# Nanobody variants against the BRCT domain of bovine PAX-interacting protein 1

Target BRCT domain: ESCQIFFGITACLSQVSPEDRSALWAMLTFHGGGCQLNLNRKCTHLVVPEPKGEKYECALRRASIKIVTPDWVLDCISEKTRKDEALYHP

Starting nanobody (VHH): EVQLVESGGGLVQPGRSLTLSCAASGFTVSRSLMGWYRQAPGKQRELVALIFRKATSYADSVKGRFTISRDNAKNSIYLQMNSLRPEDTALYYCAKGSDDPDYVYFVEPAYWGQGTQVTVSS

The two are predicted to dock like this:
């Protein structure tokens, strides 16, 4: 079901423009995901365009958090399936 | 200033098709979350379709029948509506999502036009 592609995920968005943040937030939540600004234990994914910054460095140290670029979100929706996060590492 | 101008609505018989258009000015549609909403008489406005970059999303009630698209050169979005049913009768709005850094949700679009009426009746 395309509406539930992101069921069970909680994404932290980092380093995206205001327009992209609002759009990604809307698309994630429309398809069943959660979003937040803080990187904490609730997060399953960090969405970040470049491999830099405090949130990125913090996420690298946490095996429980998958790090993906914004294209992961868009490709999941476009292809109507949850794509392998390893293919979208910044 | 942001402006959205819808067109293409009309009276059609069930099973027929219509294409709605939305010409945008004051911003670039290719960089924005855009969508179509509709409001039937006595009902709340509901989301029909969204488009952002390569991604499109649809309400369950229209999946397989409606297609949202974008023409970046014309700074416009479209809604191709096939296999129209009486329950698709509504005022259809083009909408733009927020670019506010404090954005919370897309439930209420930041901008939309005056709408174009689609009536599906025998």

The site was mainly helical, formed by target residues P18 to H31 and D71 to S78. It combined nonpolar side chains (A23, M27, F30, L74, I77) with acidic ones (E19, D20, D71, D75). The starting nanobody met it largely through CDR2, with further contacts from CDR1, CDR3 and the framework. Numbering is sequential along each chain and follows no antibody scheme.

All structures and binding effects described here were computed, not measured in a laboratory. Each variant was compared with the working design, meaning the best one up to that point.

## CDR2 against the target helices

With R53Y introduced into CDR2, the predicted verdict was impaired binding. R53 had formed a salt bridge with target D20 and lain against target L74. Tyrosine kept only the L74 contact, which suggests that the charge pairing was the valuable part.

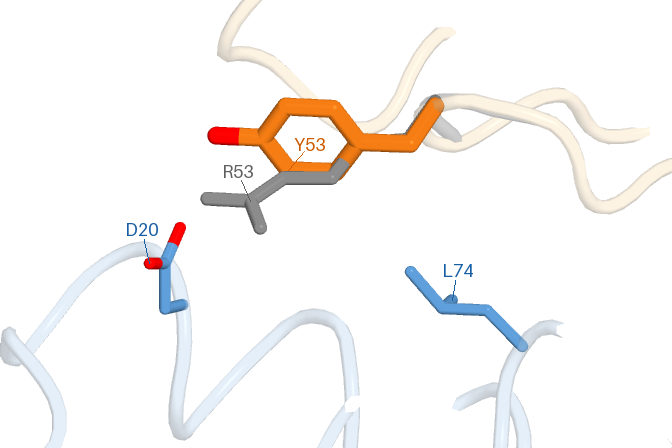
R53Y beside target D20 and L74, with the old side chain in gray, the new one in orange and target residues in blue. Dashes in these pictures mark polar contacts in a single prediction; the discussion ignores those that don't recur across predictions.

For S57K, the model expected binding to fall sharply. This CDR2 serine had rested against target F30 and hydrogen-bonded to target H31. The lysine variant could not be placed reliably, so its contacts were unknown, but a long, charged side chain probably suited this spot poorly.

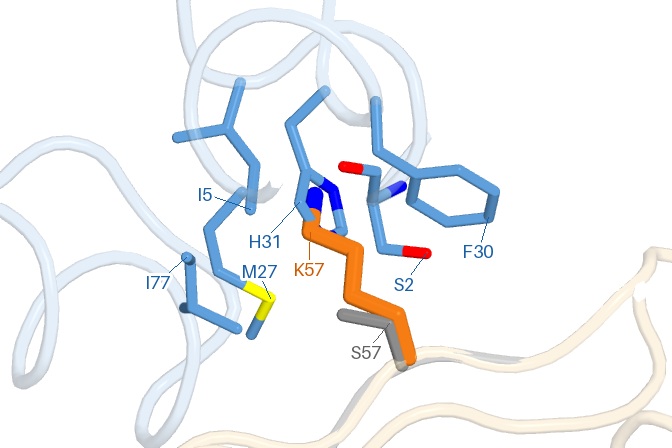
S57K laid onto the earlier design's pose, with target residues including M27, F30, H31 and I77.

Introducing S57I into the binder greatly lowered its predicted affinity. Isoleucine packed against target M27, F30 and H31 but lost the hydrogen bond. Elsewhere, binder F52 traded target L24 for M27, binder A55 also reached M27, and binder Y105 met target W25. The added packing apparently could not replace a small side chain with a hydroxyl.

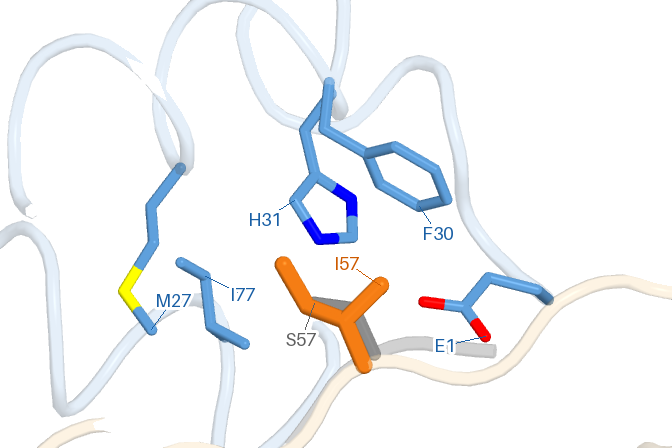
S57I among target residues including M27, F30, H31 and I77.

K54R, also in CDR2, was computed to be favorable for binding. Lysine had contacted target L74, D75 and S78, forming a salt bridge with D75. Arginine stayed against L74 and bridged both target D71 and D75, plausibly because its broad guanidinium group can span neighboring carboxylates. In CDR3, V104 gained contact with target L37, and Y105 with target W25. This variant became the working design.

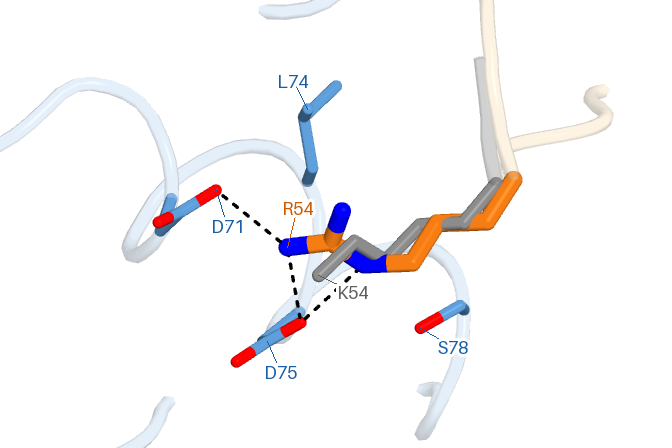
K54R with target D71, L74, D75 and S78.

## Target W25 and the D71/D75 patch

When the binder took on Y105G in CDR3, the modelled result was an improvement in binding. Tyrosine had leaned on target W25, which glycine hardly reached, while binder R54 gained a hydrogen bond to the backbone of target D71. Removing the ring may have let the binder settle better, although the local contacts did not explain the gain. Y105G was carried forward alongside K54R.

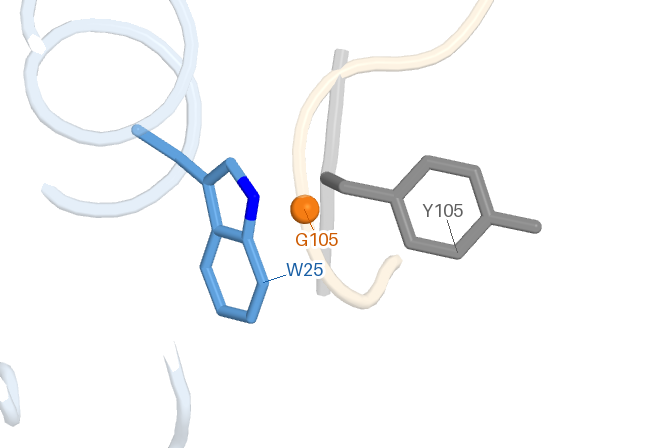
Y105G next to target W25.

With R54L in place, the computed verdict was severely impaired binding. Arginine's salt bridges to target D71 and D75, its backbone hydrogen bond and its contact with target L74 all disappeared, leaving leucine just grazing target S78. A shorter, nonpolar side chain seemed to offer this acidic patch very little.

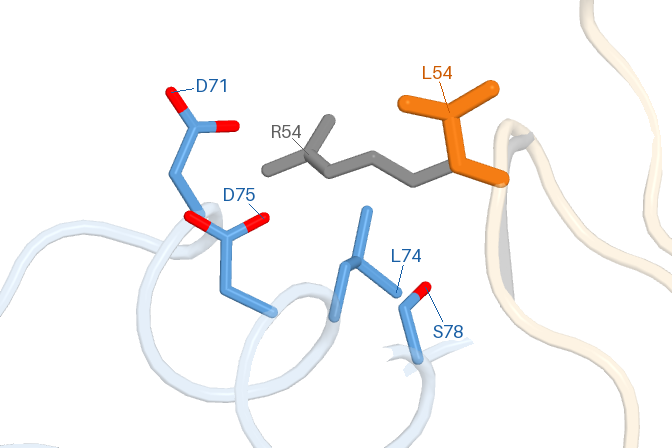
R54L with target D71, L74, D75 and S78.

For R54Y, binding was expected to fall. Tyrosine lay against target L74, D75 and S78 and hydrogen-bonded to D75, but the salt bridges and the hold on target D71 were gone. Its reach and hydroxyl may explain why it cost less than leucine, while its lack of charge probably left it behind arginine.

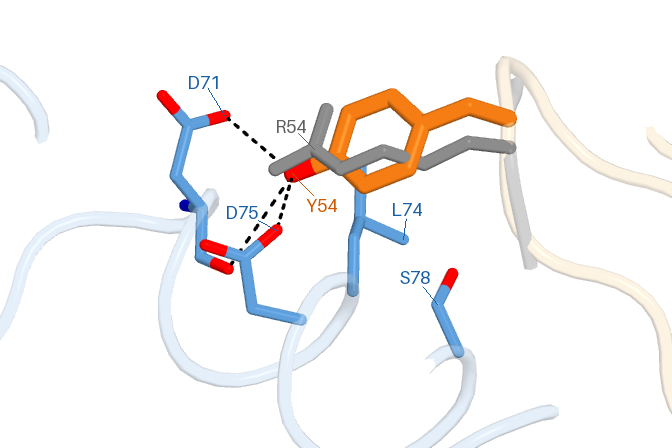
R54Y with target D71, L74, D75 and S78.

## The face bearing target S22, W25 and F30

Introducing Y58F into CDR2 kept predicted affinity about the same. Either ring only brushed target F30, so the tyrosine hydroxyl appeared to contribute little to the interface. The working design retained Y58.

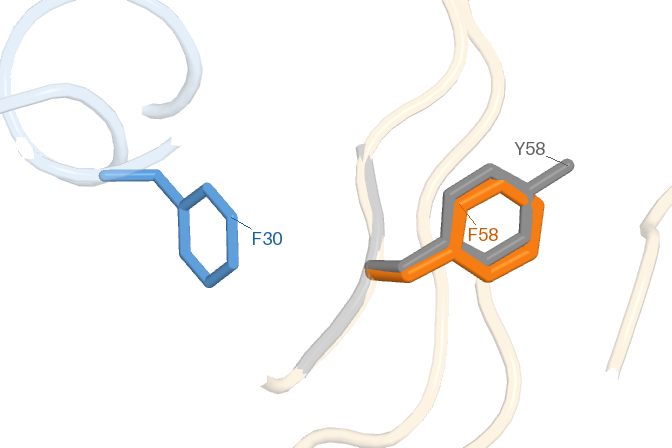
Y58F near target F30.

S98T, in CDR3, was predicted to be roughly neutral for binding. Serine had made glancing contact with target P18, E19 and S22, and threonine was similarly loose against E19 and S22. The extra methyl group seemingly found nothing to fill, and S98 stayed.

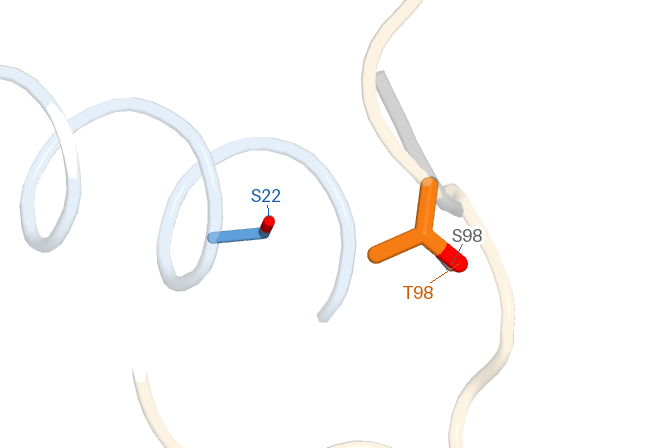
S98T near target S22.

When the binder took on G105H, the result was essentially no change in modelled binding. Histidine restored packing against target W25, which glycine had scarcely touched. That contact apparently brought no net benefit, and not every ring at this position carried tyrosine's cost. Glycine was kept.

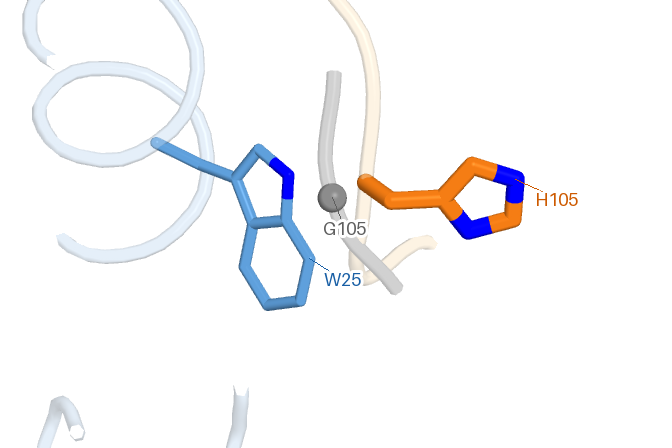
G105H next to target W25.

## The three CDRs along target E19 to T29

With F52M introduced into CDR2, the prediction was a large impairment of binding. Phenylalanine had sat against target D20, A23, L24 and L74, touching both helical stretches of the site. No dependable bound arrangement emerged for the methionine variant. A flexible chain may have been unable to fill the space as a flat, rigid ring did, despite being hydrophobic too.

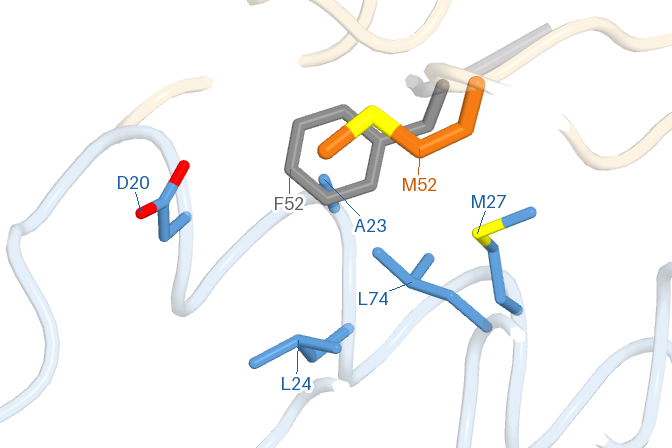
F52M with target D20, A23, L24, M27 and L74.

For S32K in CDR1, the model expected a steep fall in binding. Serine had hydrogen-bonded to target E19, whereas lysine made only marginal contact with it, and the salt bridge from binder K96 to E19 was lost as well. A positive charge near a glutamate can help, but here the longer side chain seemed to disrupt an existing polar network.

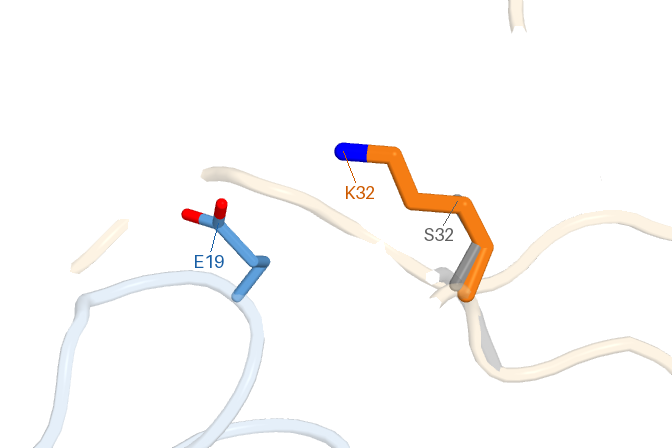
S32K beside target E19.

Introducing S32G lowered the binder's computed affinity. Glycine had no hydroxyl to offer target E19 and only skimmed it. The close approach between binder D99 and E19, both negative, also vanished, but any relief was evidently too small to compensate. Both substitutions at position 32 thus pointed to the value of the serine hydrogen bond.

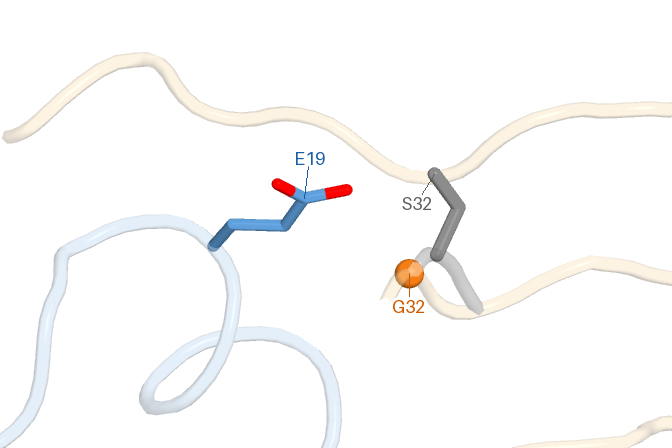
S32G beside target E19.

G105A was about neutral for predicted binding. Alanine made the contact with target W25 that glycine largely lacked, and binder F106 also came to rest on that tryptophan. As with histidine, more packing there brought no clear gain, so G105 remained.

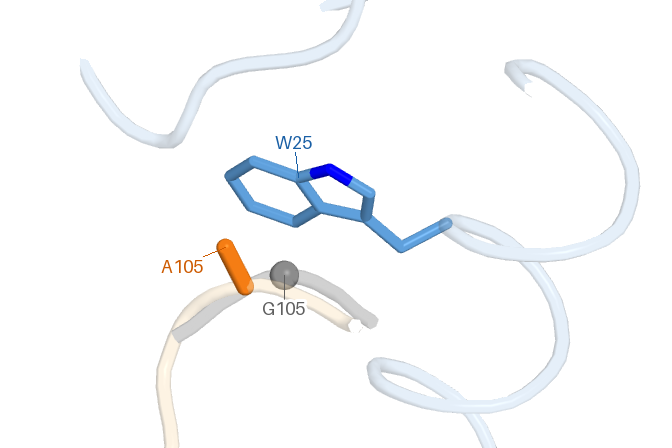
G105A next to target W25.

When the binder took on F52V, the computed result was a large loss of binding. The variant's position on the target was too uncertain to show what replaced the ring's contacts with target D20, A23, L24 and L74. Valine is short and branched, and together with methionine it suggested that this position needed size and shape as well as hydrophobicity.

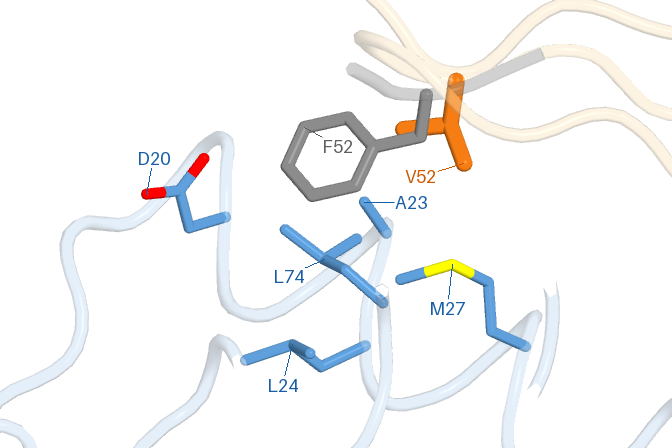
F52V with target D20, A23, L24, M27 and L74.

With R31K introduced into CDR1, the predicted verdict was no appreciable change. Arginine had been at the limit of contact with target E19, and lysine was equally peripheral to target E19 and D20. Neither formed a salt bridge, which probably explains the tolerance. The working design kept R31.

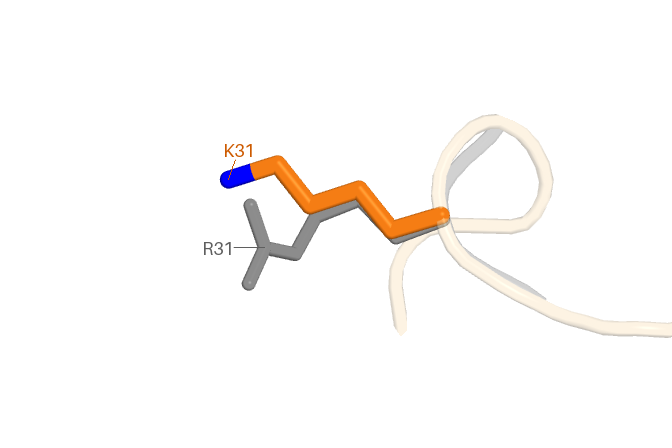
R31K, with no target residue close enough to be drawn.

For F106G in CDR3, the model expected binding to rise. Phenylalanine had held no consistent contact with the target, while glycine lightly approached target S22, W25, A26 and T29. Such faint contacts hardly account for the gain, though less bulk or more backbone freedom may have helped the loop lie along the helix. The substitution was kept.

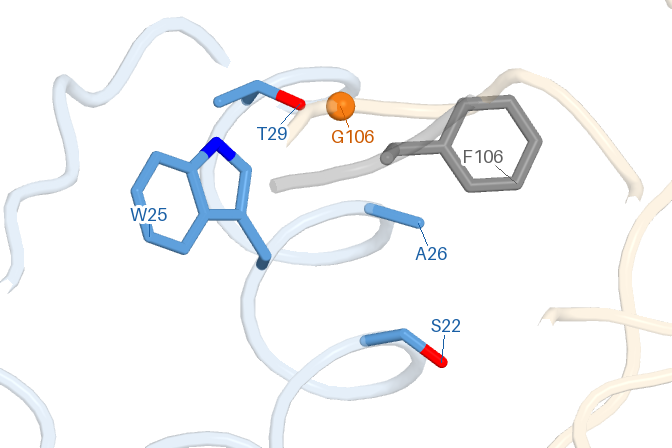
F106G with target S22, W25, A26 and T29.

## The whole interface

The best design overall was K54R+Y105G+F106G, which was predicted to bind far better than the starting nanobody.

Its sequence: EVQLVESGGGLVQPGRSLTLSCAASGFTVSRSLMGWYRQAPGKQRELVALIFRRATSYADSVKGRFTISRDNAKNSIYLQMNSLRPEDTALYYCAKGSDDPDYVGGVEPAYWGQGTQVTVSS

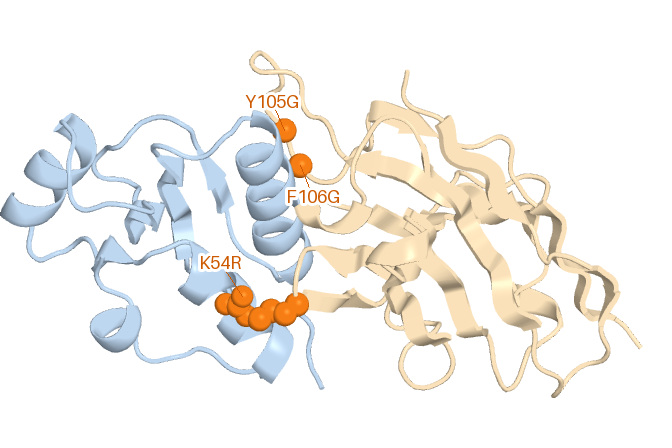
The final complex, with the target in pale blue, the binder in pale orange and the substituted positions 54, 105 and 106 as orange spheres.

In this confidently modelled complex, CDR2 spanned both helical stretches, supported by binder L33 on target A23, binder L47 on target F30, and binder A55 on target M27, L74 and I77. CDR3 made backbone hydrogen bonds from S98 to target S22 and from P101 and Y103 to target R21. Its V104 lay against target W25 and L37, and its V107 against target A26.

The predictions favored a binder with an aromatic ring at 52 between target A23 and L74, and arginines at 53 and 54 paired with target D20 and D71/D75, respectively. They also favored small hydrogen-bonding serines at 32 and 57, facing target E19 and H31. In CDR3, glycine was preferred to tyrosine at 105, where alanine and histidine did about as well as glycine, and to phenylalanine at 106. Conservative substitutions at binder positions 31, 58 and 98 mattered little. The changes to avoid, by these predictions, were removing the charge at 53 or 54, exchanging the ring at 52 for an aliphatic chain, and replacing either serine, especially with something bulkier.